Mutating a minibinder against an ANTAR domain-containing protein

The target is an ANTAR domain-containing protein from an unclassified Streptomyces.

Target sequence: MPSEGAGQRGAGRRRAQVSVGTDDGSRQAAASRAAVERAANVIVGVGRCTAAEARDILRRISLATDIKPFHVAQLVVEWGRTGSLCADVRHELERQLLRHTGAHEAI

Starting binder: SEEEEELERELARLLRAFFRLLGQLEKAKSEEEREKALEEFLRSLGLPEEERKKYMEELKKAKTFQEFVRVKRKIQRYIRRRRRRQ

The two are predicted to dock like this:
């Protein structure tokens, strides 16, 4: 188990990467990135956009709704499972998808 | 190019119609309202009659959000194939 122990303890030579990742703030940032990745996959499936575009869409929804990015991502992941999404976020998601799938701002 | 602009316009139409459908399904209180929403969705897309009938059958069977998304993606692929390789 030496390789697992060395990596998990974040001690030895890998500490710089693992230690940063294990702080509470770093753990929250990693959890947020993971949630954004899952939400991006839902958006890609619905909107046929790239993963990069989906991440940008999530950021823009957060800014437009004043909901934290992590929470927007959680709402989108839940939407992918249930089909339920509050109207404000759903409408903003539609608006953003239209901007990113090549549709002009003019409808 | 004009080809790409027309494809983008068609895909935008599909996306708007799909989001409208999702909202209508959330509000539907009867099978009649549900079927009306499905019919409106498909008629708004300018599809040939055969394709509309096929997708209607699939949408009537859909029970989960992911099943609706799957049908929407099938329509999207049809639109892309029709314009690129026909």
């Amino acid at each position: 188990m030496p390789s697992e122990g060395a990596g998990q303890r974040g001690a030895g030579r890998r500490r710089a990467q693992v230690s940063v990742g294990t702080d509470d703030g770093s753990r929250q940032a990693a959890a947020s990135r993971a949630a954004v990745e899952r939400a991006a996959n839902v958006i890609v499936g619905v909107g046929r956009c790239t993963a990069a575009e989906a991440r940008d869409i999530l950021r823009r929804i957060s800014l437009a709704t004043d909901i934290k990015p992590f929470h927007v991502a959680q709402l989108v992941v839940e939407w992918g499972r249930t089909g339920s999404l509050c109207a404000d976020v759903r409408h903003e998601l539609e608006r953003q998808l239209l901007r990113h799938t090549g549709a002009h701002e003019a409808i | 190019s004009e080809e790409e602009e027309e494809l983008e316009r068609e895909l935008a139409r599909l996306l708007r119609a799909f989001f409208r459908l999702l909202g209508q399904l959330e509000k539907a209180k009867s099978e009649e309202e549900r079927e009306k929403a499905l019919e409106e969705f498909l008629r708004s897309l300018g599809l040939p009659e055969e394709e509309r009938k096929k997708y209607m059958e699939e949408l009537k069977k859909a029970k989960t959000f992911q099943e609706f998304v799957r049908v929407k993606r099938k329509i999207q692929r049809y639109i892309r194939r029709r314009r690129r390789r026909q």

All structures and binding changes here are computed predictions, not laboratory measurements.

The first step changes the binder's phenylalanine 65 to tryptophan. Phe65, in helix 4, rests against the target's Val46, Trp79, Gly80 and Gly83. Is binding diminished in this variant?

Prediction: Yes, greatly. Trp65 keeps those neighbours and reaches the target's Val42, but the binder's Glu8 and Val69 lose their contacts. The larger ring probably nudges the binder out of place, so the starting sequence remains the best design so far.

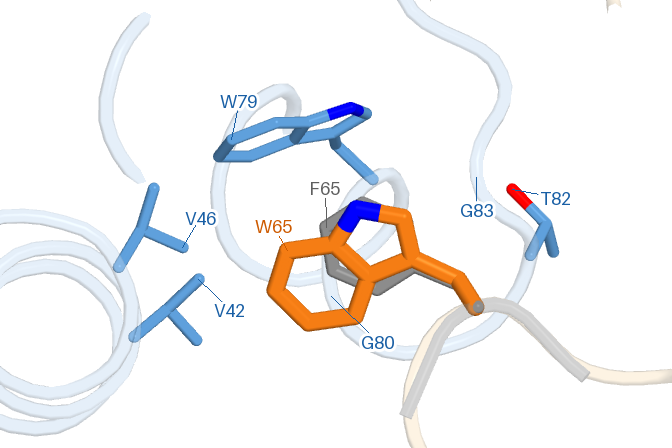
Phenylalanine 65 to tryptophan near the target's Val46, Trp79, Gly80 and Gly83, with the old side chain gray, the new one orange and target residues blue. The close-ups each come from a single predicted structure, whose polar contacts are dashed; a bond that most other predictions lack is treated as absent in the text.

In helix 1, the binder's Glu26 forms a salt bridge with the target's Arg90. How would you characterise the impact of glutamate 26 to tryptophan on the bound state?

Prediction: It is strongly destabilised, and no reliable arrangement of the two proteins emerges. A bulky, neutral ring cannot form the salt bridge and may crowd this spot.

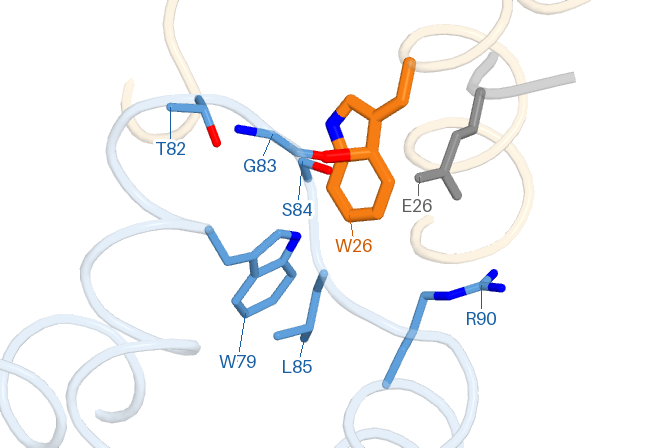
Glutamate 26 to tryptophan beside the target's Ser84 and Arg90.

Nearby, the binder's Gly23 only grazes the target's Arg90. Would glycine 23 to phenylalanine give a stronger or weaker binder?

Prediction: Much weaker. The binder cannot be placed with confidence, perhaps because an aromatic ring does not fit so close to that arginine.

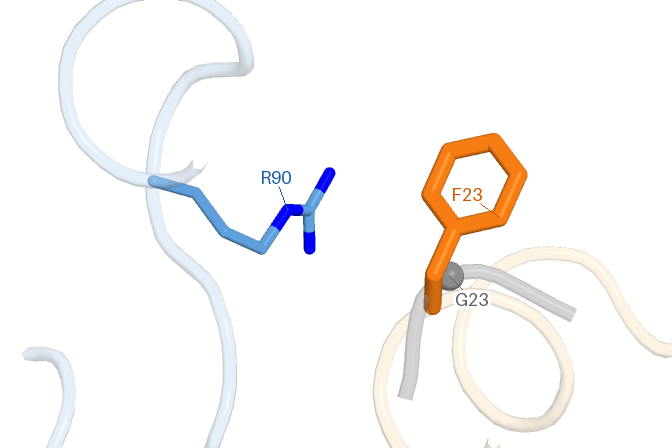
Glycine 23 to phenylalanine beside the target's Arg90.

The next step combines glutamate 5 to lysine, glutamate 8 to leucine, alanine 12 to proline and glutamate 26 to aspartate, all in helix 1. Glu5 has no lasting contact, Glu8 lies against the target's Gly102, Ala12 brushes its Leu98, and Glu26 pairs with its Arg90. How does this set look for binding?

Prediction: Unremarkable, with binding about unchanged. Lys5 stays free, Leu8 meets the target's His104, Pro12 skims its Leu98 and Thr101, and Asp26 just reaches its Ser84. The salt bridge at 26 therefore seems dispensable, unless another mutation compensates. The set is not kept.

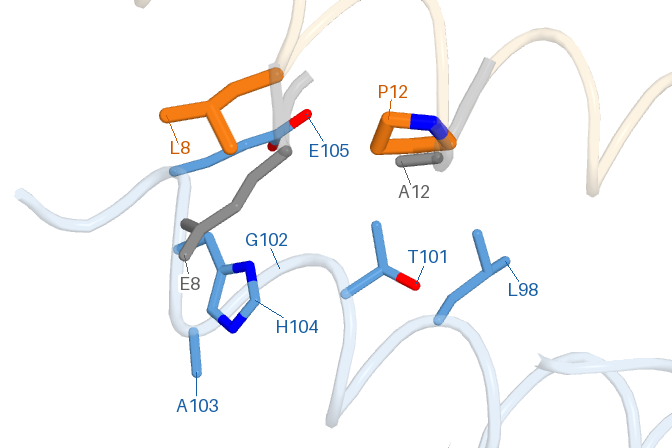
Glutamate 8 to leucine and alanine 12 to proline near the target's Leu98, Thr101, Gly102 and His104.

Now take arginine 16 to phenylalanine, phenylalanine 19 to methionine, glycine 23 to alanine and phenylalanine 65 to tryptophan. Arg16 leans on the target's Leu98, and Phe19 nestles among its Trp79, Arg90, Leu93, Glu94 and Leu97. Gly23 and Phe65 sit as before. What happens to recognition of the target?

Prediction: Recognition suffers badly, with no dependable bound structure. Trp65 is already unfavourable alone, but the blame cannot be divided among these four.

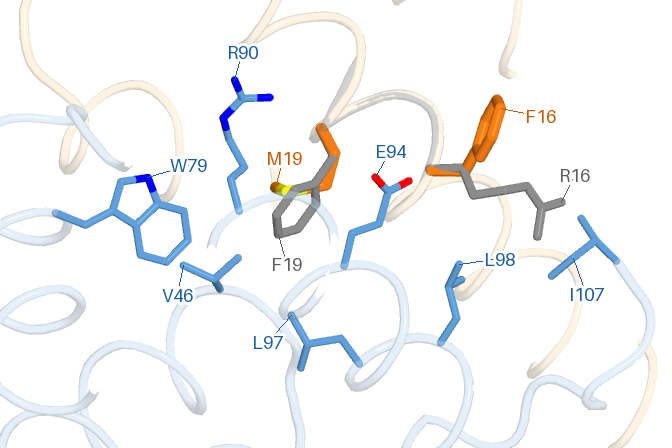
Phenylalanine 19 to methionine and arginine 16 to phenylalanine, laid onto the earlier pose near the target's Trp79, Glu94, Leu97 and Leu98.

Another step joins glutamate 8 to threonine, alanine 12 to tryptophan, valine 69 to leucine and lysine 72 to leucine. Glu8 and Ala12 lie by the target's Gly102 and Leu98. In helix 4, Val69 touches the target's Val46, and Lys72 hydrogen-bonds to that residue's backbone. Is binding diminished?

Prediction: Yes, sharply, and the binder's position becomes uncertain. Crowding by Trp12 or loss of the lysine's hydrogen bond could contribute, but neither is isolated here.

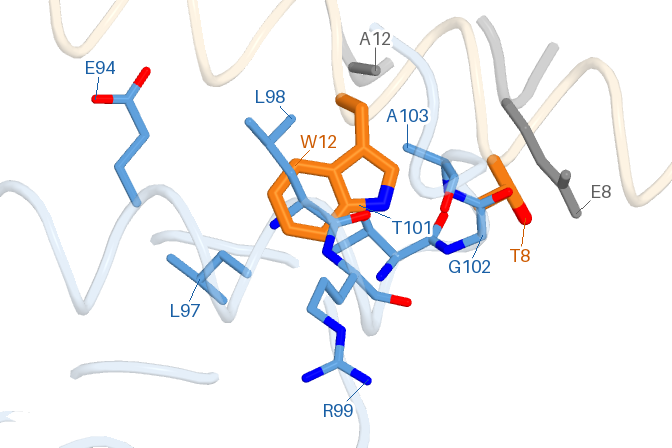
Alanine 12 to tryptophan and glutamate 8 to threonine, laid onto the earlier pose near the target's Leu98, Thr101 and Gly102.

The binder's Arg16 lies against the target's Leu98. What does arginine 16 to methionine, on its own, do to the bound state?

Prediction: It is severely destabilised, leaving no trustworthy complex. Methionine ought to suit a leucine neighbour, so the contact does not explain this. Arginine's charge or reach may matter.

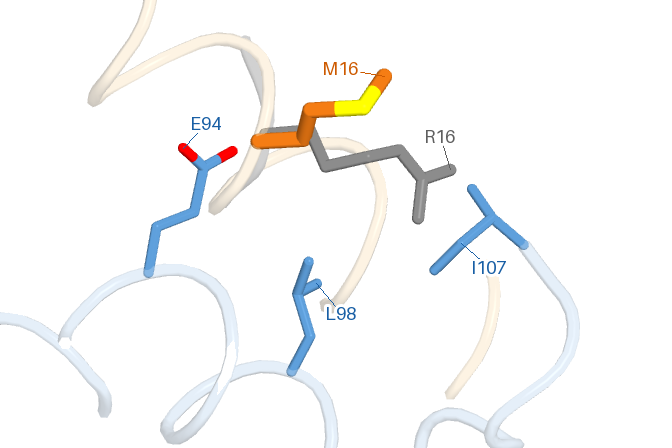
Arginine 16 to methionine, laid onto the earlier pose beside the target's Glu94 and Leu98.

In helix 4, the binder's Arg80 sits close to the target's Arg48. If arginine 80 to valine were made, would you call the result a stronger or weaker binder?

Prediction: Stronger. Val80 makes no persistent target contact, so the gain probably comes from removing repulsion between two positive charges. This becomes the best design so far.

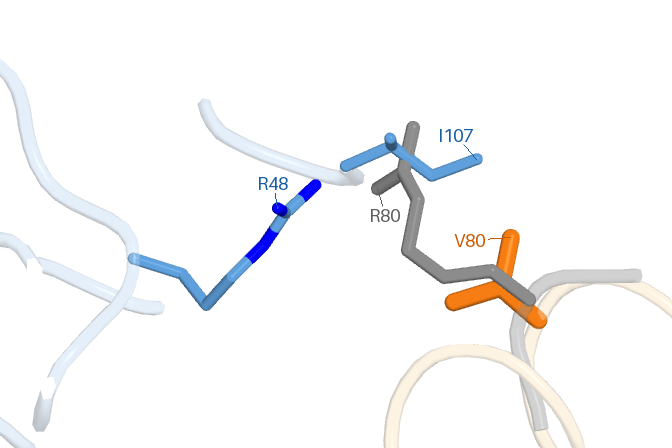
Arginine 80 to valine near the target's Arg48.

With Val80 in place come glutamate 5 to arginine, glutamate 8 to arginine, glycine 23 to glutamate and glutamate 58 to methionine. Glu8 now touches the target's Ala103 and Gly23 grazes its Arg90, while Glu5 and Glu58, the latter in helix 3, have no regular partner. How does this combination look?

Prediction: Promising, as binding improves. Arg5 brushes the target's Glu105, Arg8 lies against and hydrogen-bonds to its His104, and Glu23 forms a salt bridge with its Arg90. Met58 stays clear. Better charge matching is a plausible reason, though no single mutation can take the credit. All four are carried forward.

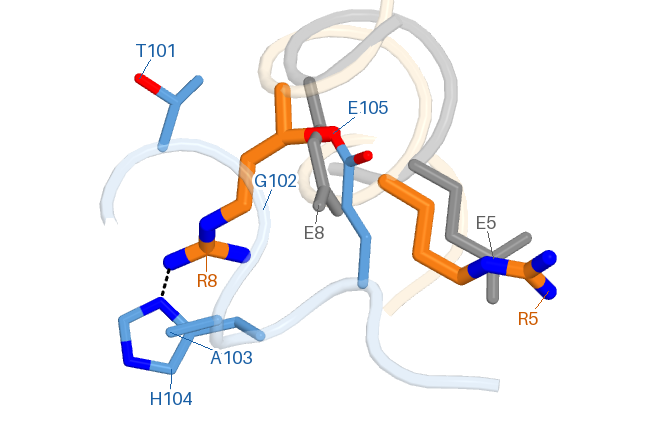
Glutamate 8 to arginine and glutamate 5 to arginine near the target's Ala103, His104 and Glu105.

The binder's Phe65 still covers the target's Val46, Trp79, Gly80 and Gly83. How does phenylalanine 65 to serine affect recognition?

Prediction: Recognition suffers greatly. Ser65 touches the target's Gly80 and hydrogen-bonds to the backbone of its Trp79 and Gly83. The binder's Arg73 gains packing, but its Phe18 and Phe19 lose contact with the target's Val46 and Trp79 respectively, and its Gln66 loses a backbone hydrogen bond. With tryptophan also faring poorly, this site seems to need a hydrophobic group of phenylalanine's size.

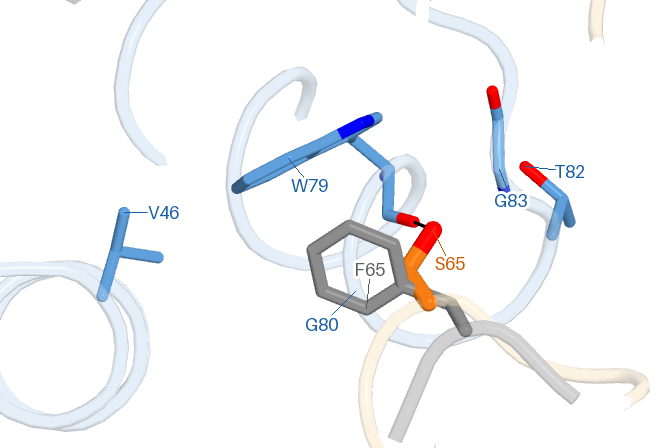
Phenylalanine 65 to serine near the target's Val46, Trp79, Gly80 and Gly83.

The binder's Glu23 pairs with the target's Arg90. Is binding diminished by glutamate 23 to aspartate?

Prediction: No, it is essentially undiminished. The shorter acid keeps the salt bridge, suggesting that either length serves. Glu23 stays.

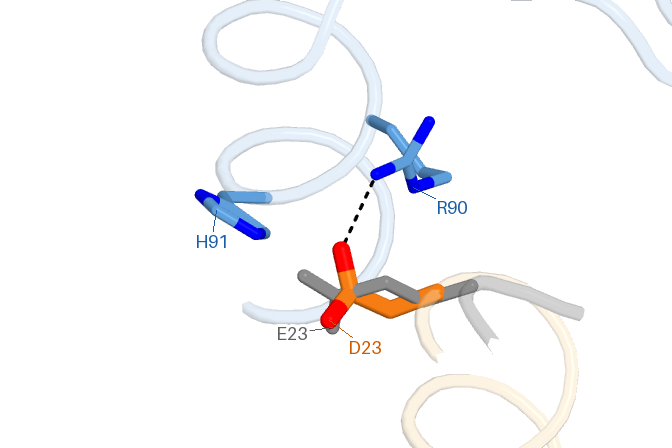
Glutamate 23 to aspartate near the target's Arg90 and His91.

In helix 4, the binder's Gln76 rests on the target's Arg48. What is the impact of glutamine 76 to threonine on the bound state?

Prediction: It is practically unaltered. Thr76 touches the same arginine, so a smaller neutral side chain appears sufficient, but it is not adopted.

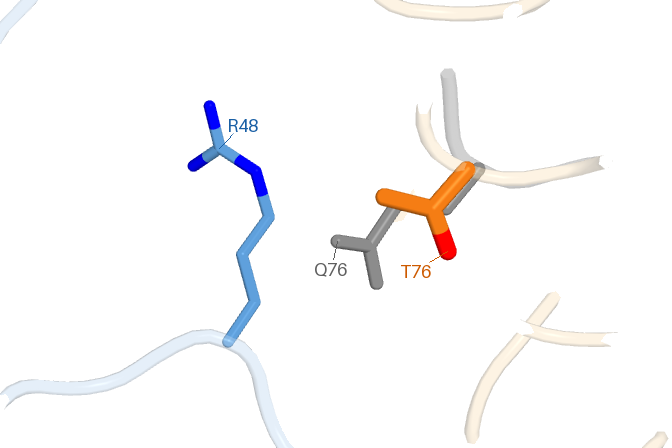
Glutamine 76 to threonine beside the target's Arg48.

Return to the binder's Arg16, against the target's Leu98. Would arginine 16 to tryptophan make a stronger or weaker binder?

Prediction: Far weaker, with no credible placement on the target. Both flexible and aromatic hydrophobic replacements fare badly here. Positive charge near the target's Glu94 might be the missing ingredient, although no salt bridge is seen.

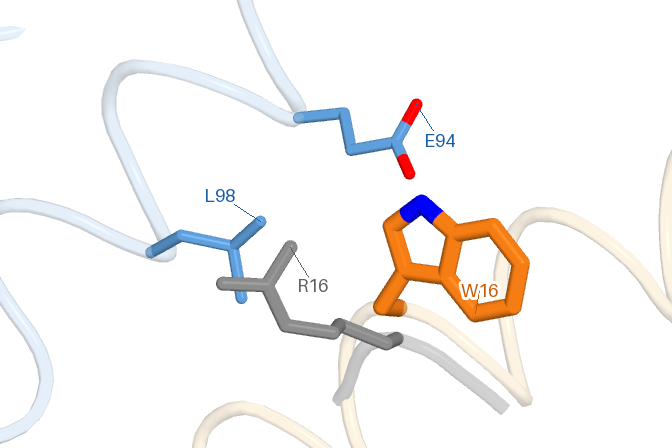
Arginine 16 to tryptophan near the target's Glu94 and Leu98.

The binder's Arg73, in helix 4, hydrogen-bonds to the backbone of the target's Gly45. How does arginine 73 to glutamine look for binding?

Prediction: Much the same. Gln73 preserves the bond and touches the target's Arg48. The binder's Val69 gains contact with the target's Gly45, while the binder's Arg77 comes close to the like-charged Arg48. A neutral donor seems adequate, but Arg73 is retained.

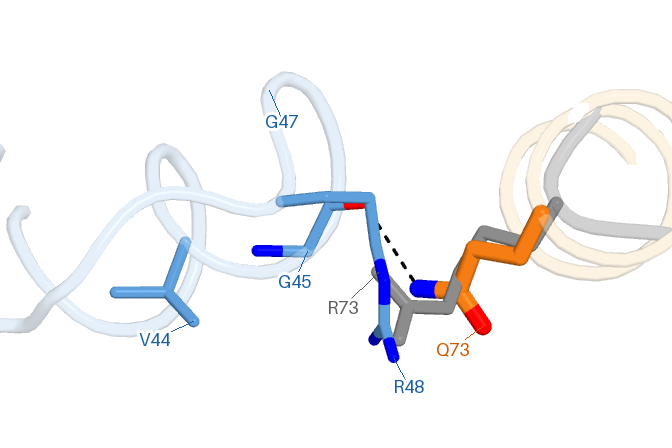
Arginine 73 to glutamine near the target's Gly45 and Arg48.

In helix 1, the binder's Leu22 presses against the target's Trp79. What is the effect of leucine 22 to asparagine on recognition?

Prediction: Recognition improves. Asn22 hydrogen-bonds to the target's Trp79 and Arg90 and to the backbone of its Gly83. The binder's Glu26 also settles against the target's Ser84, though the binder's Gln66 loses its bond to the target's Gly80. An amide both donates and accepts hydrogen bonds, so it probably satisfies polar groups that leucine could not. This is now the best design so far.

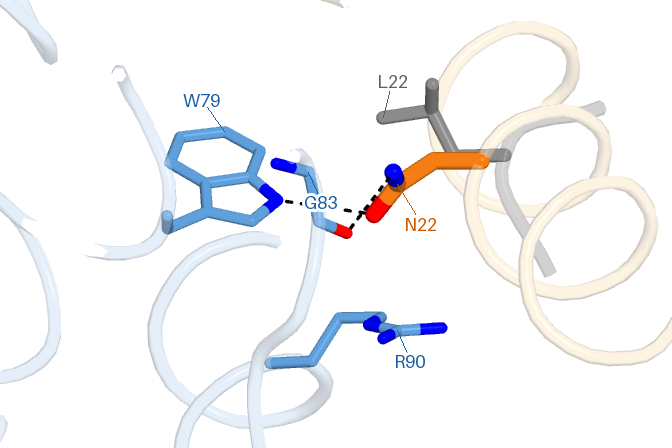
Leucine 22 to asparagine among the target's Trp79, Gly83 and Arg90.

The binder's Val69 contacts the target's Val46. Is binding diminished in the valine 69 to isoleucine variant?

Prediction: No, it holds about level. Ile69 keeps that hydrophobic contact, while the binder's Glu26 stops packing against the target's Ser84. The extra carbon apparently adds little, and Val69 stays.

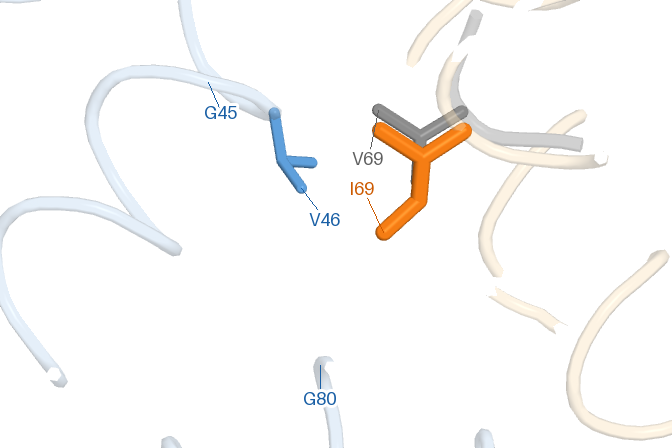
Valine 69 to isoleucine near the target's Gly45 and Val46.

The binder's Phe19 sits among the target's Trp79, Arg90, Leu93, Glu94 and Leu97. How would you describe the bound state after phenylalanine 19 to isoleucine?

Prediction: Heavily destabilised, with no convincing docked structure. Isoleucine is hydrophobic too, but its smaller, branched shape probably cannot fill the space of a flat ring.

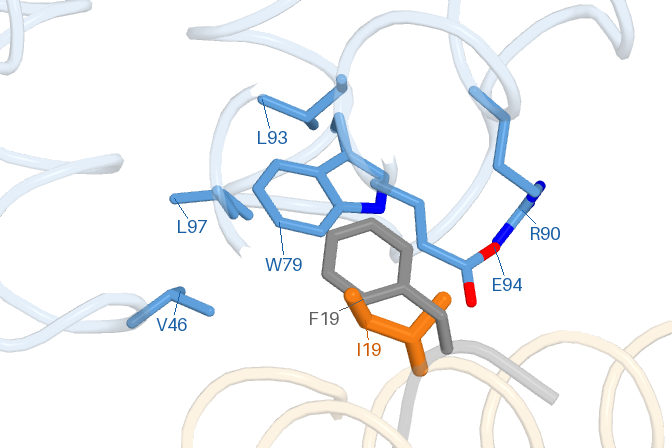
Phenylalanine 19 to isoleucine among the target's Trp79, Arg90, Leu93, Glu94 and Leu97.

The binder's Arg8 now lies against the target's Gly102. Would you call the result of arginine 8 to leucine stronger or weaker?

Prediction: Neither; it is comparable. Leu8 only skims the target's Thr101, and the binder's Leu11 loses contact with the target's Arg48. Position 8 seems to contribute little by itself, and Arg8 remains.

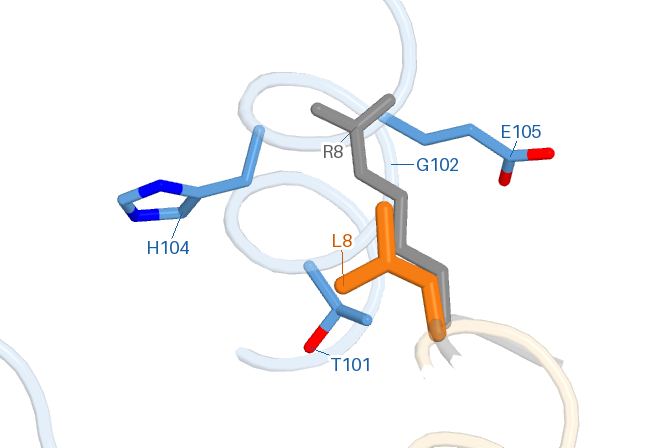
Arginine 8 to leucine near the target's Thr101 and Gly102.

The binder's Lys72 hydrogen-bonds to the backbone of the target's Val46. How does lysine 72 to asparagine look for binding?

Prediction: Unremarkable, with little change. Asn72 hardly reaches the target's Val46, but the binder's Gln76 leaves the target's Arg48 and takes over the backbone bond, and the binder's Arg73 gains packing on the target's Gly45. These neighbours may make up for the loss. The mutation is not kept.

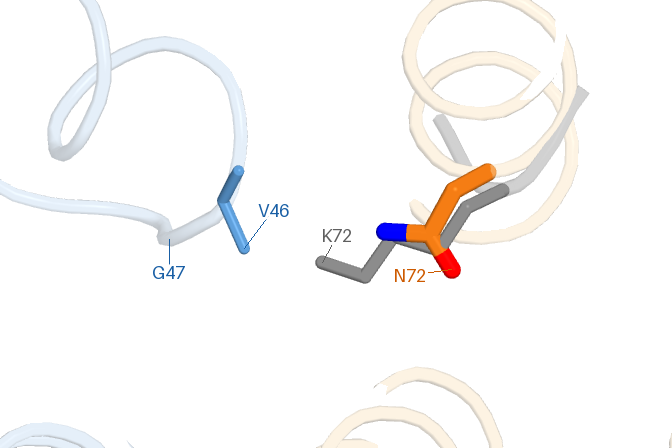
Lysine 72 to asparagine near the target's Val46 and Gly47.

The best design overall carries Arg5, Arg8, Asn22, Glu23, Met58 and Val80. It is predicted to bind far better than the start, through a confidently modelled interface.

Final binder: SEEERELRRELARLLRAFFRLNEQLEKAKSEEEREKALEEFLRSLGLPEEERKKYMEMLKKAKTFQEFVRVKRKIQRYIVRRRRRQ

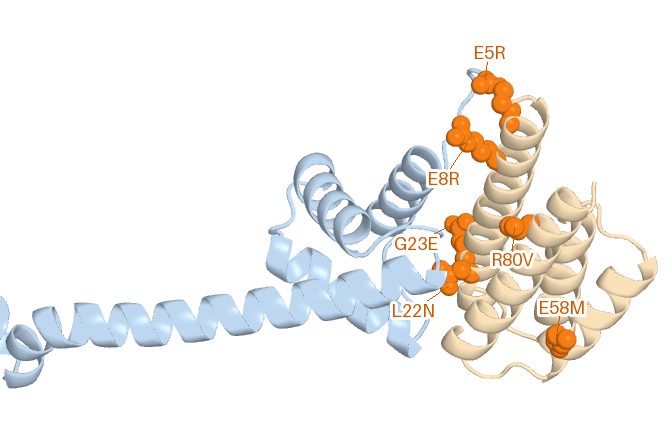
The whole final complex, with the target pale blue, the binder pale orange and the side chains that differ from the start as orange spheres.

The predictions favour a binder whose helices 1 and 4 present two phenylalanines. Phe19 fits among the target's Trp79, Leu93 and Leu97, and Phe65 covers its Trp79, Gly80 and Gly83. Around them, the binder's Leu15 meets the target's Leu97 and Leu98, while Phe18 and valine or isoleucine at 69 meet the target's Val46. Arginine is favoured at binder position 16, for reasons the contacts leave unclear.

Near the target's Arg90, the predictions favour asparagine at binder position 22 and accept acids at 23 and 26, though in the final model only Glu26 forms a salt bridge there. Polar side chains at 72, 73 and 76 line the target's Gly45, Val46 and Arg48 and tolerate some exchange, as does position 8. The changes predicted to be worth avoiding are positive charge at 80, bulky rings at 23 or 26, hydrophobic replacements at 16, and altering the size or shape of either anchoring phenylalanine.